Student: Which two chains are we looking at?

Tutor: The target is a YhcH/YjgK/YiaL family protein from Mammaliicoccus, possibly just one domain of it.
Target sequence: MIIDELKNIDLYKSVIPKEIYDDIKTNLNGTTNNEIIKNFIHYKTESEKPFEQHQKYIDLHIMIEGKEFIGMVGENSYIIEKAYEEQDDFSLGKPKNKDYLITPFNENQFVIFFQGEAHKVGWTNNDESNEVEKIVYKFE
The binder is a nanobody of 116 residues, and this is the version everything starts from.
Starting binder sequence: EVQLVESGGGQVETGGSLRLSCQASGSIDSLEQVAWFRQRPGKEREFVATINIKDDHTTYGSSVKGRFTISRDNAKSTVYLQMNSLKPEDTAVYYCYANRYITNSWGQGTQVTVSS

Backbone model:
């Protein structure tokens, strides 16, 4: 998992496809052609969220407005409860124990979840629920 | 890939109302969210409203909050945008947007023109 301020994105060019990096720099709020998977995401944070895991795509999240908490756990400490669905590239599960990474994810930050990194997003972690606007890129 | 077709655009006077429709080619229950965006003349496309399919949670852009309402009818595979108290600044092409994880789709757009 990588998490940093969006202003520091230039430090991560080696892990971000050029076409996605260029879109972030010059067209963040714009639409794209079929070559880039780019989702415009709006939701309200929730007190309970499942962990999800991806096998095919890396997720790059950019927090445009609002905040949430992220939970992250490695594959060896993760229990799959809903089997992997190739069509949507995800499985659902839970951590084996309560010792997992917790971090705030704030406005003007980005996070990268690599394949196999089980994570939960949209989580309040005992804060009040709030509105979130994110942009999510997916790449291999 | 889901196909989206907007309808219900047209010309209306300031203070008037319109209802836009976005019909999906498949079940809406398979989607994560359905949203409306608009593109005003000479401007970038901007967020208008969204509905999350699992819980019906709605979010609105600050310029339309209190005037516009998004809703859905699963039986018709349709999402609506009720636009009340329309202003000349609401003149735009309105686009339907939907996503589910790795797939997303845009409609062709429908023109809304609000006259003084």
């Amino acid at each position: 998992m990588i998490i940093d301020e969006l202003k520091n994105i230039d430090l991560y060019k080696s892990v971000i496809p050029k076409e996605i990096y260029d879109d972030i720099k010059t067209n963040l709020n714009g639409t794209t052609n079929n070559e880039i998977i780019k989702n415009f995401i709006h939701y309200k944070t929730e007190s309970e969220k499942p962990f999800e895991q991806h096998q095919k795509y890396i997720d790059l999240h950019i927090m445009i407005e609002g905040k949430e908490f992220i939970g992250m756990v490695g594959e060896n400490s993760y229990i799959i409860e809903k089997a992997y669905e190739e069509q949507d590239d995800f499985s659902l599960g839970k951590p084996k124990n309560k010792d997992y990474l917790i971090t705030p994810f704030n406005e003007n930050q980005f996070v990268i979840f690599f394949q196999g990194e089980a994570h939960k997003v949209g989580w309040t972690n005992n804060d009040e629920s709030n509105e979130v606007e994110k942009i999510v890129y997916k790449f291999e | 890939e889901v196909q989206l077709v907007e309808s219900g655009g047209g010309q209306v006077e300031t203070g008037g109302s319109l209802r836009l429709s976005c019909q999906a080619s498949g079940s809406i229950d398979s989607l994560e969210q359905v949203a409306w965006f608009r593109q005003r003349p000479g401007k970038e496309r901007e967020f208008v409203a969204t509905i999350n399919i699992k819980d019906d949670h709605t979010t609105y852009g600050s310029s339309v909050k209190g005037r516009f309402t998004i809703s859905r009818d699963n039986a018709k595979s349709t999402v609506y945008l009720q636009m009340n108290s329309l202003k000349p600044e609401d003149t735009a092409v309105y686009y339907c947007y939907a996503n589910r994880y790795i797939t997303n789709s845009w409609g062709q757009g429908t023109q809304v023109t609000v006259s003084s």
Both chains are numbered sequentially, so the nanobody numbers follow no antibody scheme.

Student: Where does the binder sit, and how do we know?

Tutor: It sits on the target's strand K38 to K44, with the loops around E46 and D88 to F90 nearby, and E52, E131 and K138 at the edges. CDR3 lies along K38 to F40 and reaches D88, while CDR2 covers H42, K44 and E131. Every structure and every effect on binding here is computed, read from a structure prediction model's view of the interface, not measured. Whether any design really binds is unknown.

Student: Start with I102V, in CDR3. Is this variant likely to gain or lose affinity for the target?

Tutor: Likely neither; predicted affinity about holds, so the starting design remains the best design so far. I102 packs on the target's Y57 and K138, and V102 still does. The swap trims one greasy side chain to a slightly smaller one, which probably explains the small effect. H57 of the binder also loses its H-bond to E131 in this model, without a visible penalty.

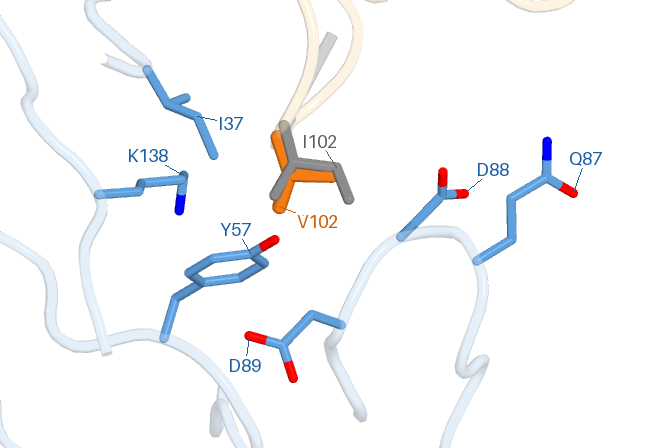
I102V close-up, with the old side chain in gray, the new one in orange and target residues, including Y57, D88 and K138, in blue. In every panel, a dashed line is a polar contact in that particular model; the text follows the consensus of the predictions, so the two can differ.

Student: Next, H57F in CDR2 together with R100L in CDR3. Do they strengthen how the binder holds onto the target?

Tutor: No, binding is predicted to get weaker, and both mutations are dropped. H57 packs on K44 and H-bonds to E131; F57 packs on Y43 and K44 but cannot make that H-bond. R100 has a salt bridge with D88, and L100 hardly reaches D88 at all. Losing a charge pair is a plausible cause, though the two mutations are not separated here.

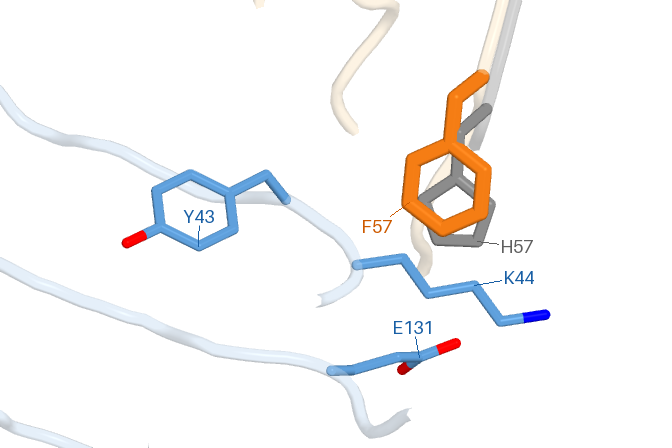
H57F close-up, with target residues Y43, K44 and E131.

Student: Now T58N in CDR2 with Y97M in CDR3. Is this design expected to be affinity-enhancing or affinity-reducing?

Tutor: Expected to be reducing, and by a large margin, so neither is kept. T58 has no steady contact with the target, whereas Y97 packs on F40 and H-bonds to its backbone. The model no longer places either new residue with confidence, so there are no new contacts to read. Methionine lacks tyrosine's hydroxyl and ring, which may matter, but the pair hides which mutation does the harm.

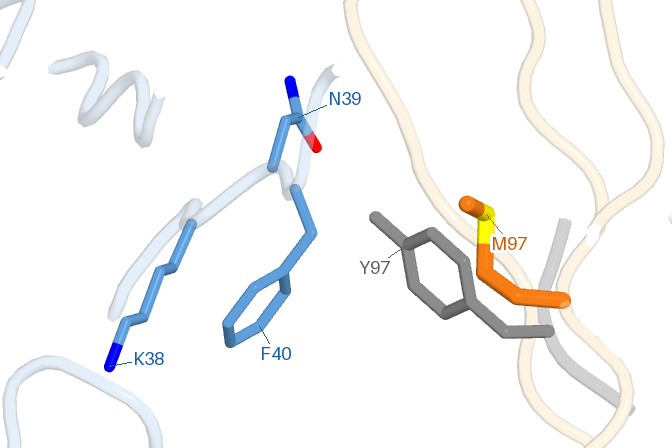
Y97M close-up, with target residues K38, N39 and F40.

Student: Statement: T50H with T59V, both in CDR2, would impair recognition of the target. True?

Tutor: True, recognition is predicted to be heavily impaired, and the starting design stays in place. T50 packs on H42 and T59 H-bonds to E131. Neither replacement is placed confidently, so the model doesn't show what takes over. Valine can't H-bond through its side chain, which may be part of the cost, but H50 arrives in the same design.

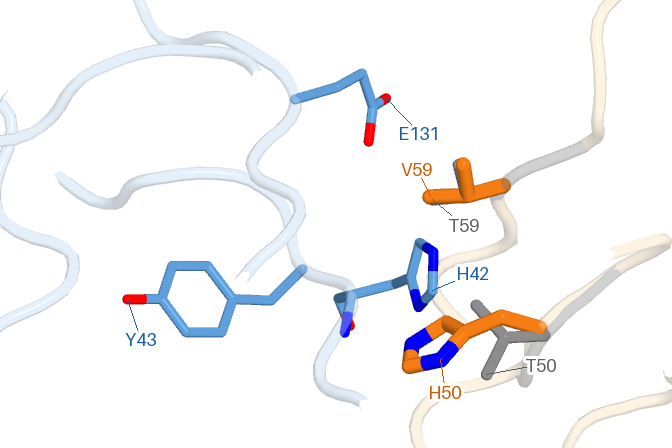
T59V and T50H laid onto the earlier design's pose, with target residues H42, Y43 and E131.

Student: I'm wondering about Y101N and T103S, both in CDR3. Do they make this a weaker binder of the target?

Tutor: Not weaker, just equivalent, by prediction; the best design so far doesn't change. Y101 packs on D88 and F90, and its backbone H-bonds to N39. N101 keeps the backbone H-bond and gives up the packing. T103 only grazes N39, and S103 has no steady contact. The contacts don't explain why losing the packing costs so little.

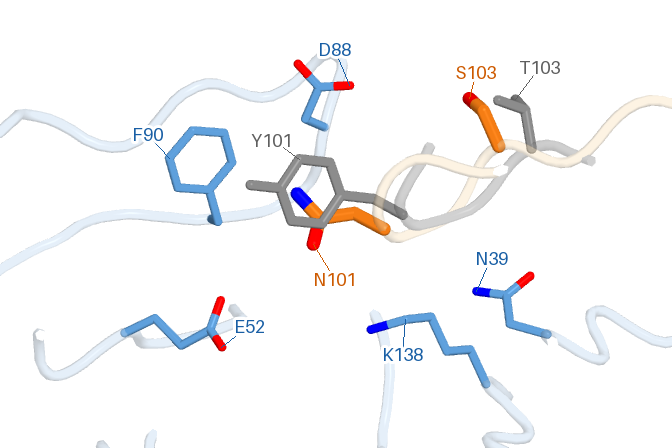
Y101N and T103S close-up, with target residues N39, E52, D88, F90 and K138.

Student: Take H57Y in CDR2 with Y101G in CDR3. Gain, loss or neutral with respect to binding?

Tutor: Loss, according to the prediction, so both are set aside. Y57 packs on Y43 and K44, but the H-bond from H57 to E131 is gone. G101 keeps the backbone H-bond to N39 and, having no side chain, drops the packing on D88 and F90. That bare position may contribute, but the blame can't be divided between the two.

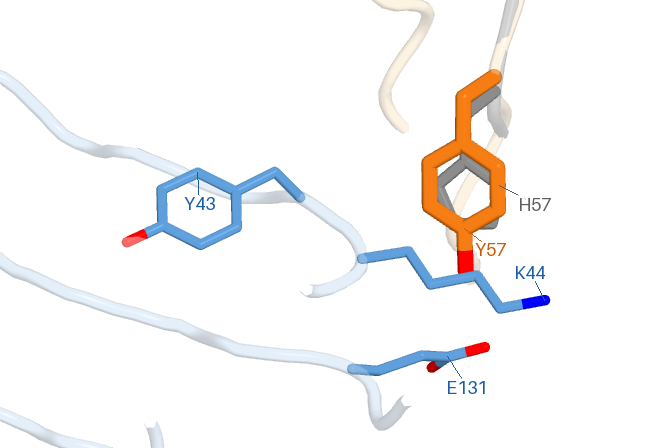
H57Y close-up, with target residues Y43, K44 and E131.

Student: Then N52Q in CDR2 with Y101R in CDR3. How should I assess the likely affinity?

Tutor: It is likely to gain affinity, and this becomes the best design so far, carrying Q52 and R101 forward. Q52 keeps the H-bond that N52 makes to the backbone of H42. R101 keeps everything Y101 has, the backbone H-bond to N39 and the packing on D88 and F90, and adds a salt bridge with E52. That extra charge pair is a reasonable explanation, though N52Q is not tested alone.

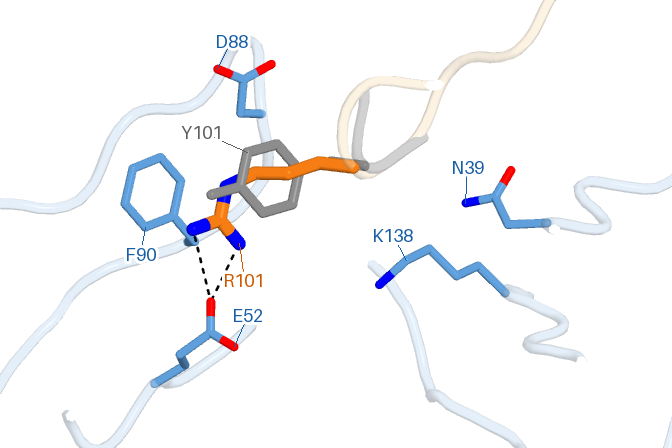
Y101R close-up, with target residues N39, E52, D88, F90 and K138.

Student: On that design, try H57S alone, in CDR2. Does it strengthen the hold on the target?

Tutor: Yes, it is predicted to strengthen binding, and S57 is carried forward. S57 itself has no steady contact, so H57's packing on K44 and H-bond to E131 both vanish. Its neighbors change instead: the backbone of T58 H-bonds to K44, T59 trades its H-bond to E131 for packing, and K65, in the framework, forms a salt bridge with E131. Q33 loses an H-bond to the backbone of H42. Perhaps the smaller side chain lets these neighbors come closer.

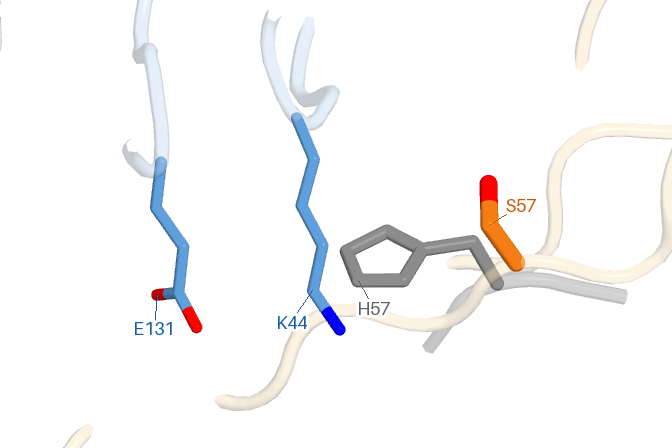
H57S close-up, with target residues K44 and E131.

Student: Next is D55Y, also in CDR2. Is it expected to enhance affinity or reduce it?

Tutor: Expected to be neither, so D55 stays for now. D55 sits near E46, two negative charges side by side. Y55 removes that clash, packs on E46 and H-bonds to K49. In the same model, though, the binder's K54 loses its salt bridge with E46 and F37 loses its packing on F40. Those losses may offset the gains.

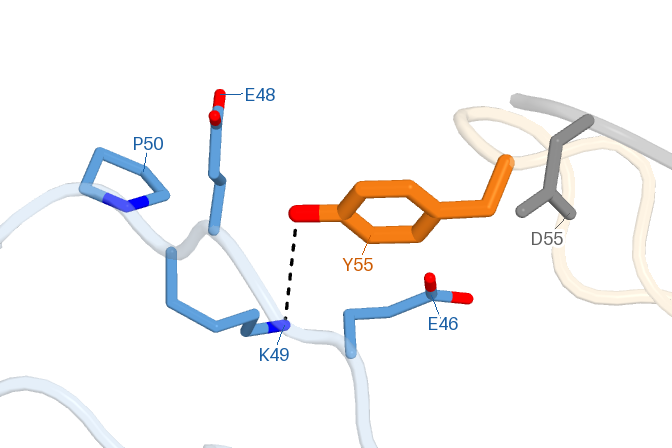
D55Y close-up, with target residues E46, E48, K49 and P50.

Student: Statement: D55N in CDR2 with T103S in CDR3 would impair recognition of the target. True?

Tutor: Not true; recognition is predicted to improve, and N55 and S103 both join the best design so far. N55 is neutral and hardly touches E46, while S103 only brushes I37 and N39. Elsewhere in CDR3, N99 now packs on N39 and the backbone of R100 H-bonds to it. Relief of the repulsion at E46 is a likely contributor, but the two mutations come together.

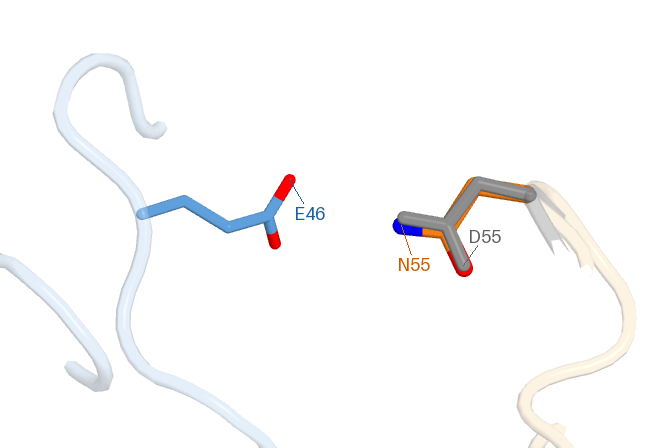
D55N close-up, with target residue E46.

Student: Could S57T in CDR2 with Y97I in CDR3 make this a weaker binder of the target?

Tutor: Yes, a much weaker binder by prediction, and both are rejected. I97 still packs on F40 but loses the H-bond that Y97 makes to its backbone, which isoleucine's side chain cannot form. T57 makes no steady contact, and the T58 H-bond to K44 and the K65 salt bridge with E131 disappear. A few new H-bonds, such as E1 to N34, don't rescue it.

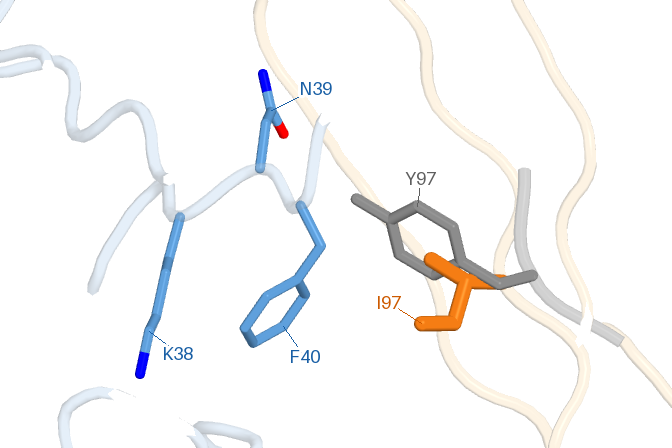
Y97I close-up, with target residues K38, N39 and F40.

Student: How would you label R101N with N104Q, both in CDR3?

Tutor: Loss, and a large one in the prediction, so R101 and N104 remain. N101 gives up the salt bridge with E52 and the packing on F90, though it gains H-bonds to the backbone of D88 and to K138. Q104 keeps its H-bond to the backbone of K38 but loses the one to N39. The lost charge pair may matter, but this design doesn't say which mutation costs more.

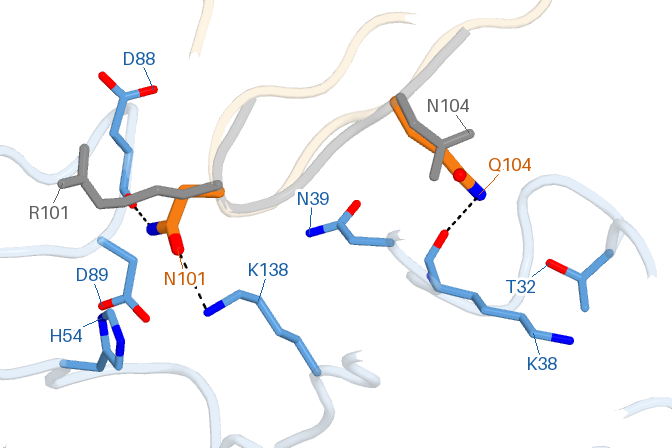
R101N and N104Q close-up, with target residues including K38, N39, D88 and K138.

Student: Now Y97F by itself, in CDR3. Is it likely to gain or lose affinity?

Tutor: It is likely to lose affinity, so Y97 stays. F97 still packs on F40, but the H-bond to F40's backbone is gone. Since only the hydroxyl has been removed, that H-bond is the probable reason.

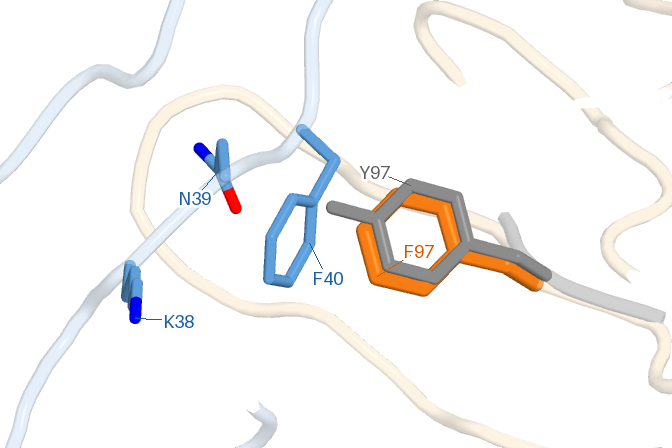
Y97F close-up, with target residues K38, N39 and F40.

Student: Does Q33Y in CDR1 with N104Q in CDR3 strengthen binding?

Tutor: No, binding is predicted to get much weaker, and neither is kept. Q33 H-bonds to the backbone of F40; Y33 packs on I41 and Y43 instead. Q104 again loses the H-bond to N39, and Q52 and the backbone of R100 lose theirs to H42 and N39. Glutamine's extra length may suit position 104 poorly, but Q33Y is a second suspect.

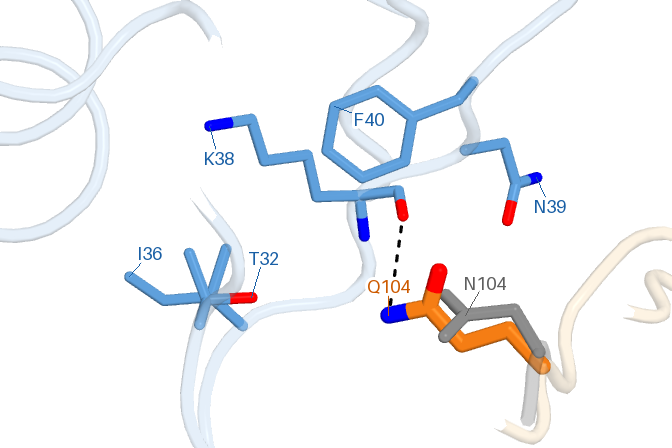
N104Q close-up, with target residues T32, I36, K38, N39 and F40.

Student: Last, T50G with S57M, both in CDR2. Enhancing or reducing?

Tutor: Expected to be neither, so the best design so far stands. G50 loses the packing on H42, while M57 packs on Y43, K44 and E46. The new greasy contact may make up for the lost one.

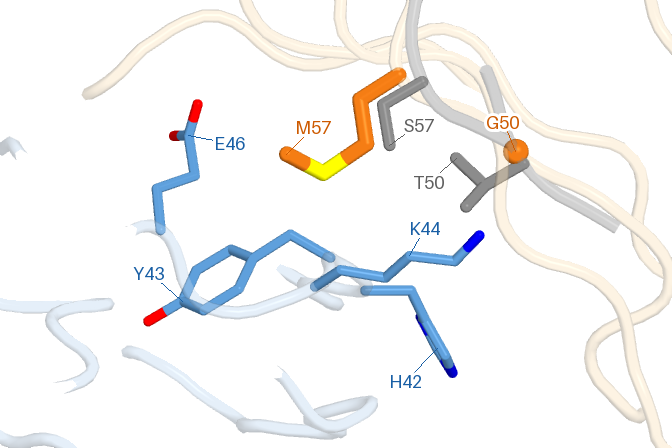
S57M and T50G close-up, with target residues H42, Y43, K44 and E46.

Student: So which design finishes best?

Tutor: The one carrying N52Q, D55N, H57S, Y101R and T103S, predicted to bind far better than the start.
Final binder sequence: EVQLVESGGGQVETGGSLRLSCQASGSIDSLEQVAWFRQRPGKEREFVATIQIKNDSTTYGSSVKGRFTISRDNAKSTVYLQMNSLKPEDTAVYYCYANRRISNSWGQGTQVTVSS

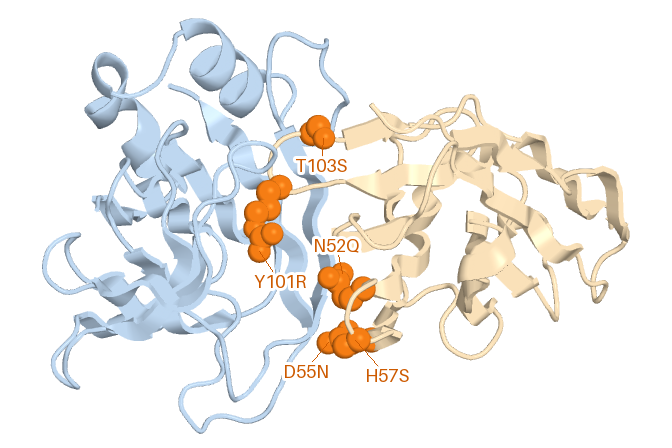
The whole final complex, with the target in pale blue, the binder in pale orange and the side chains that differ from the start as orange spheres.

Student: What does this target want from a binder?

Tutor: The predictions favor a CDR3 that follows the strand from K38 to F40 with polar groups. Position 97 wants an aromatic ring with a hydroxyl: phenylalanine alone is worse, and isoleucine and methionine do badly in pairs. Position 104 seems to want asparagine, since both designs with glutamine there fall far behind, though each carries another mutation.

The acidic patch favors positive charge. R100 pairs with D88 and R101 with E52, and the designs that lose either arginine are worse, always with a second mutation present. At 102, a medium-sized greasy side chain is enough, isoleucine or valine.

In CDR2, avoid a negative charge at 55, beside E46; asparagine looks good there, and tyrosine only breaks even. Position 57 favors small serine over histidine. Phenylalanine and tyrosine appear only in weaker pairs, yet methionine holds level alongside T50G, so size alone isn't the rule. Leave K65 free to pair with E131. Glutamine at 52 keeps the H-bond to H42. Positions 33, 50 and 59 are less certain, because their mutations were only tried in pairs, but Q33, T50 and T59 are the safer choices.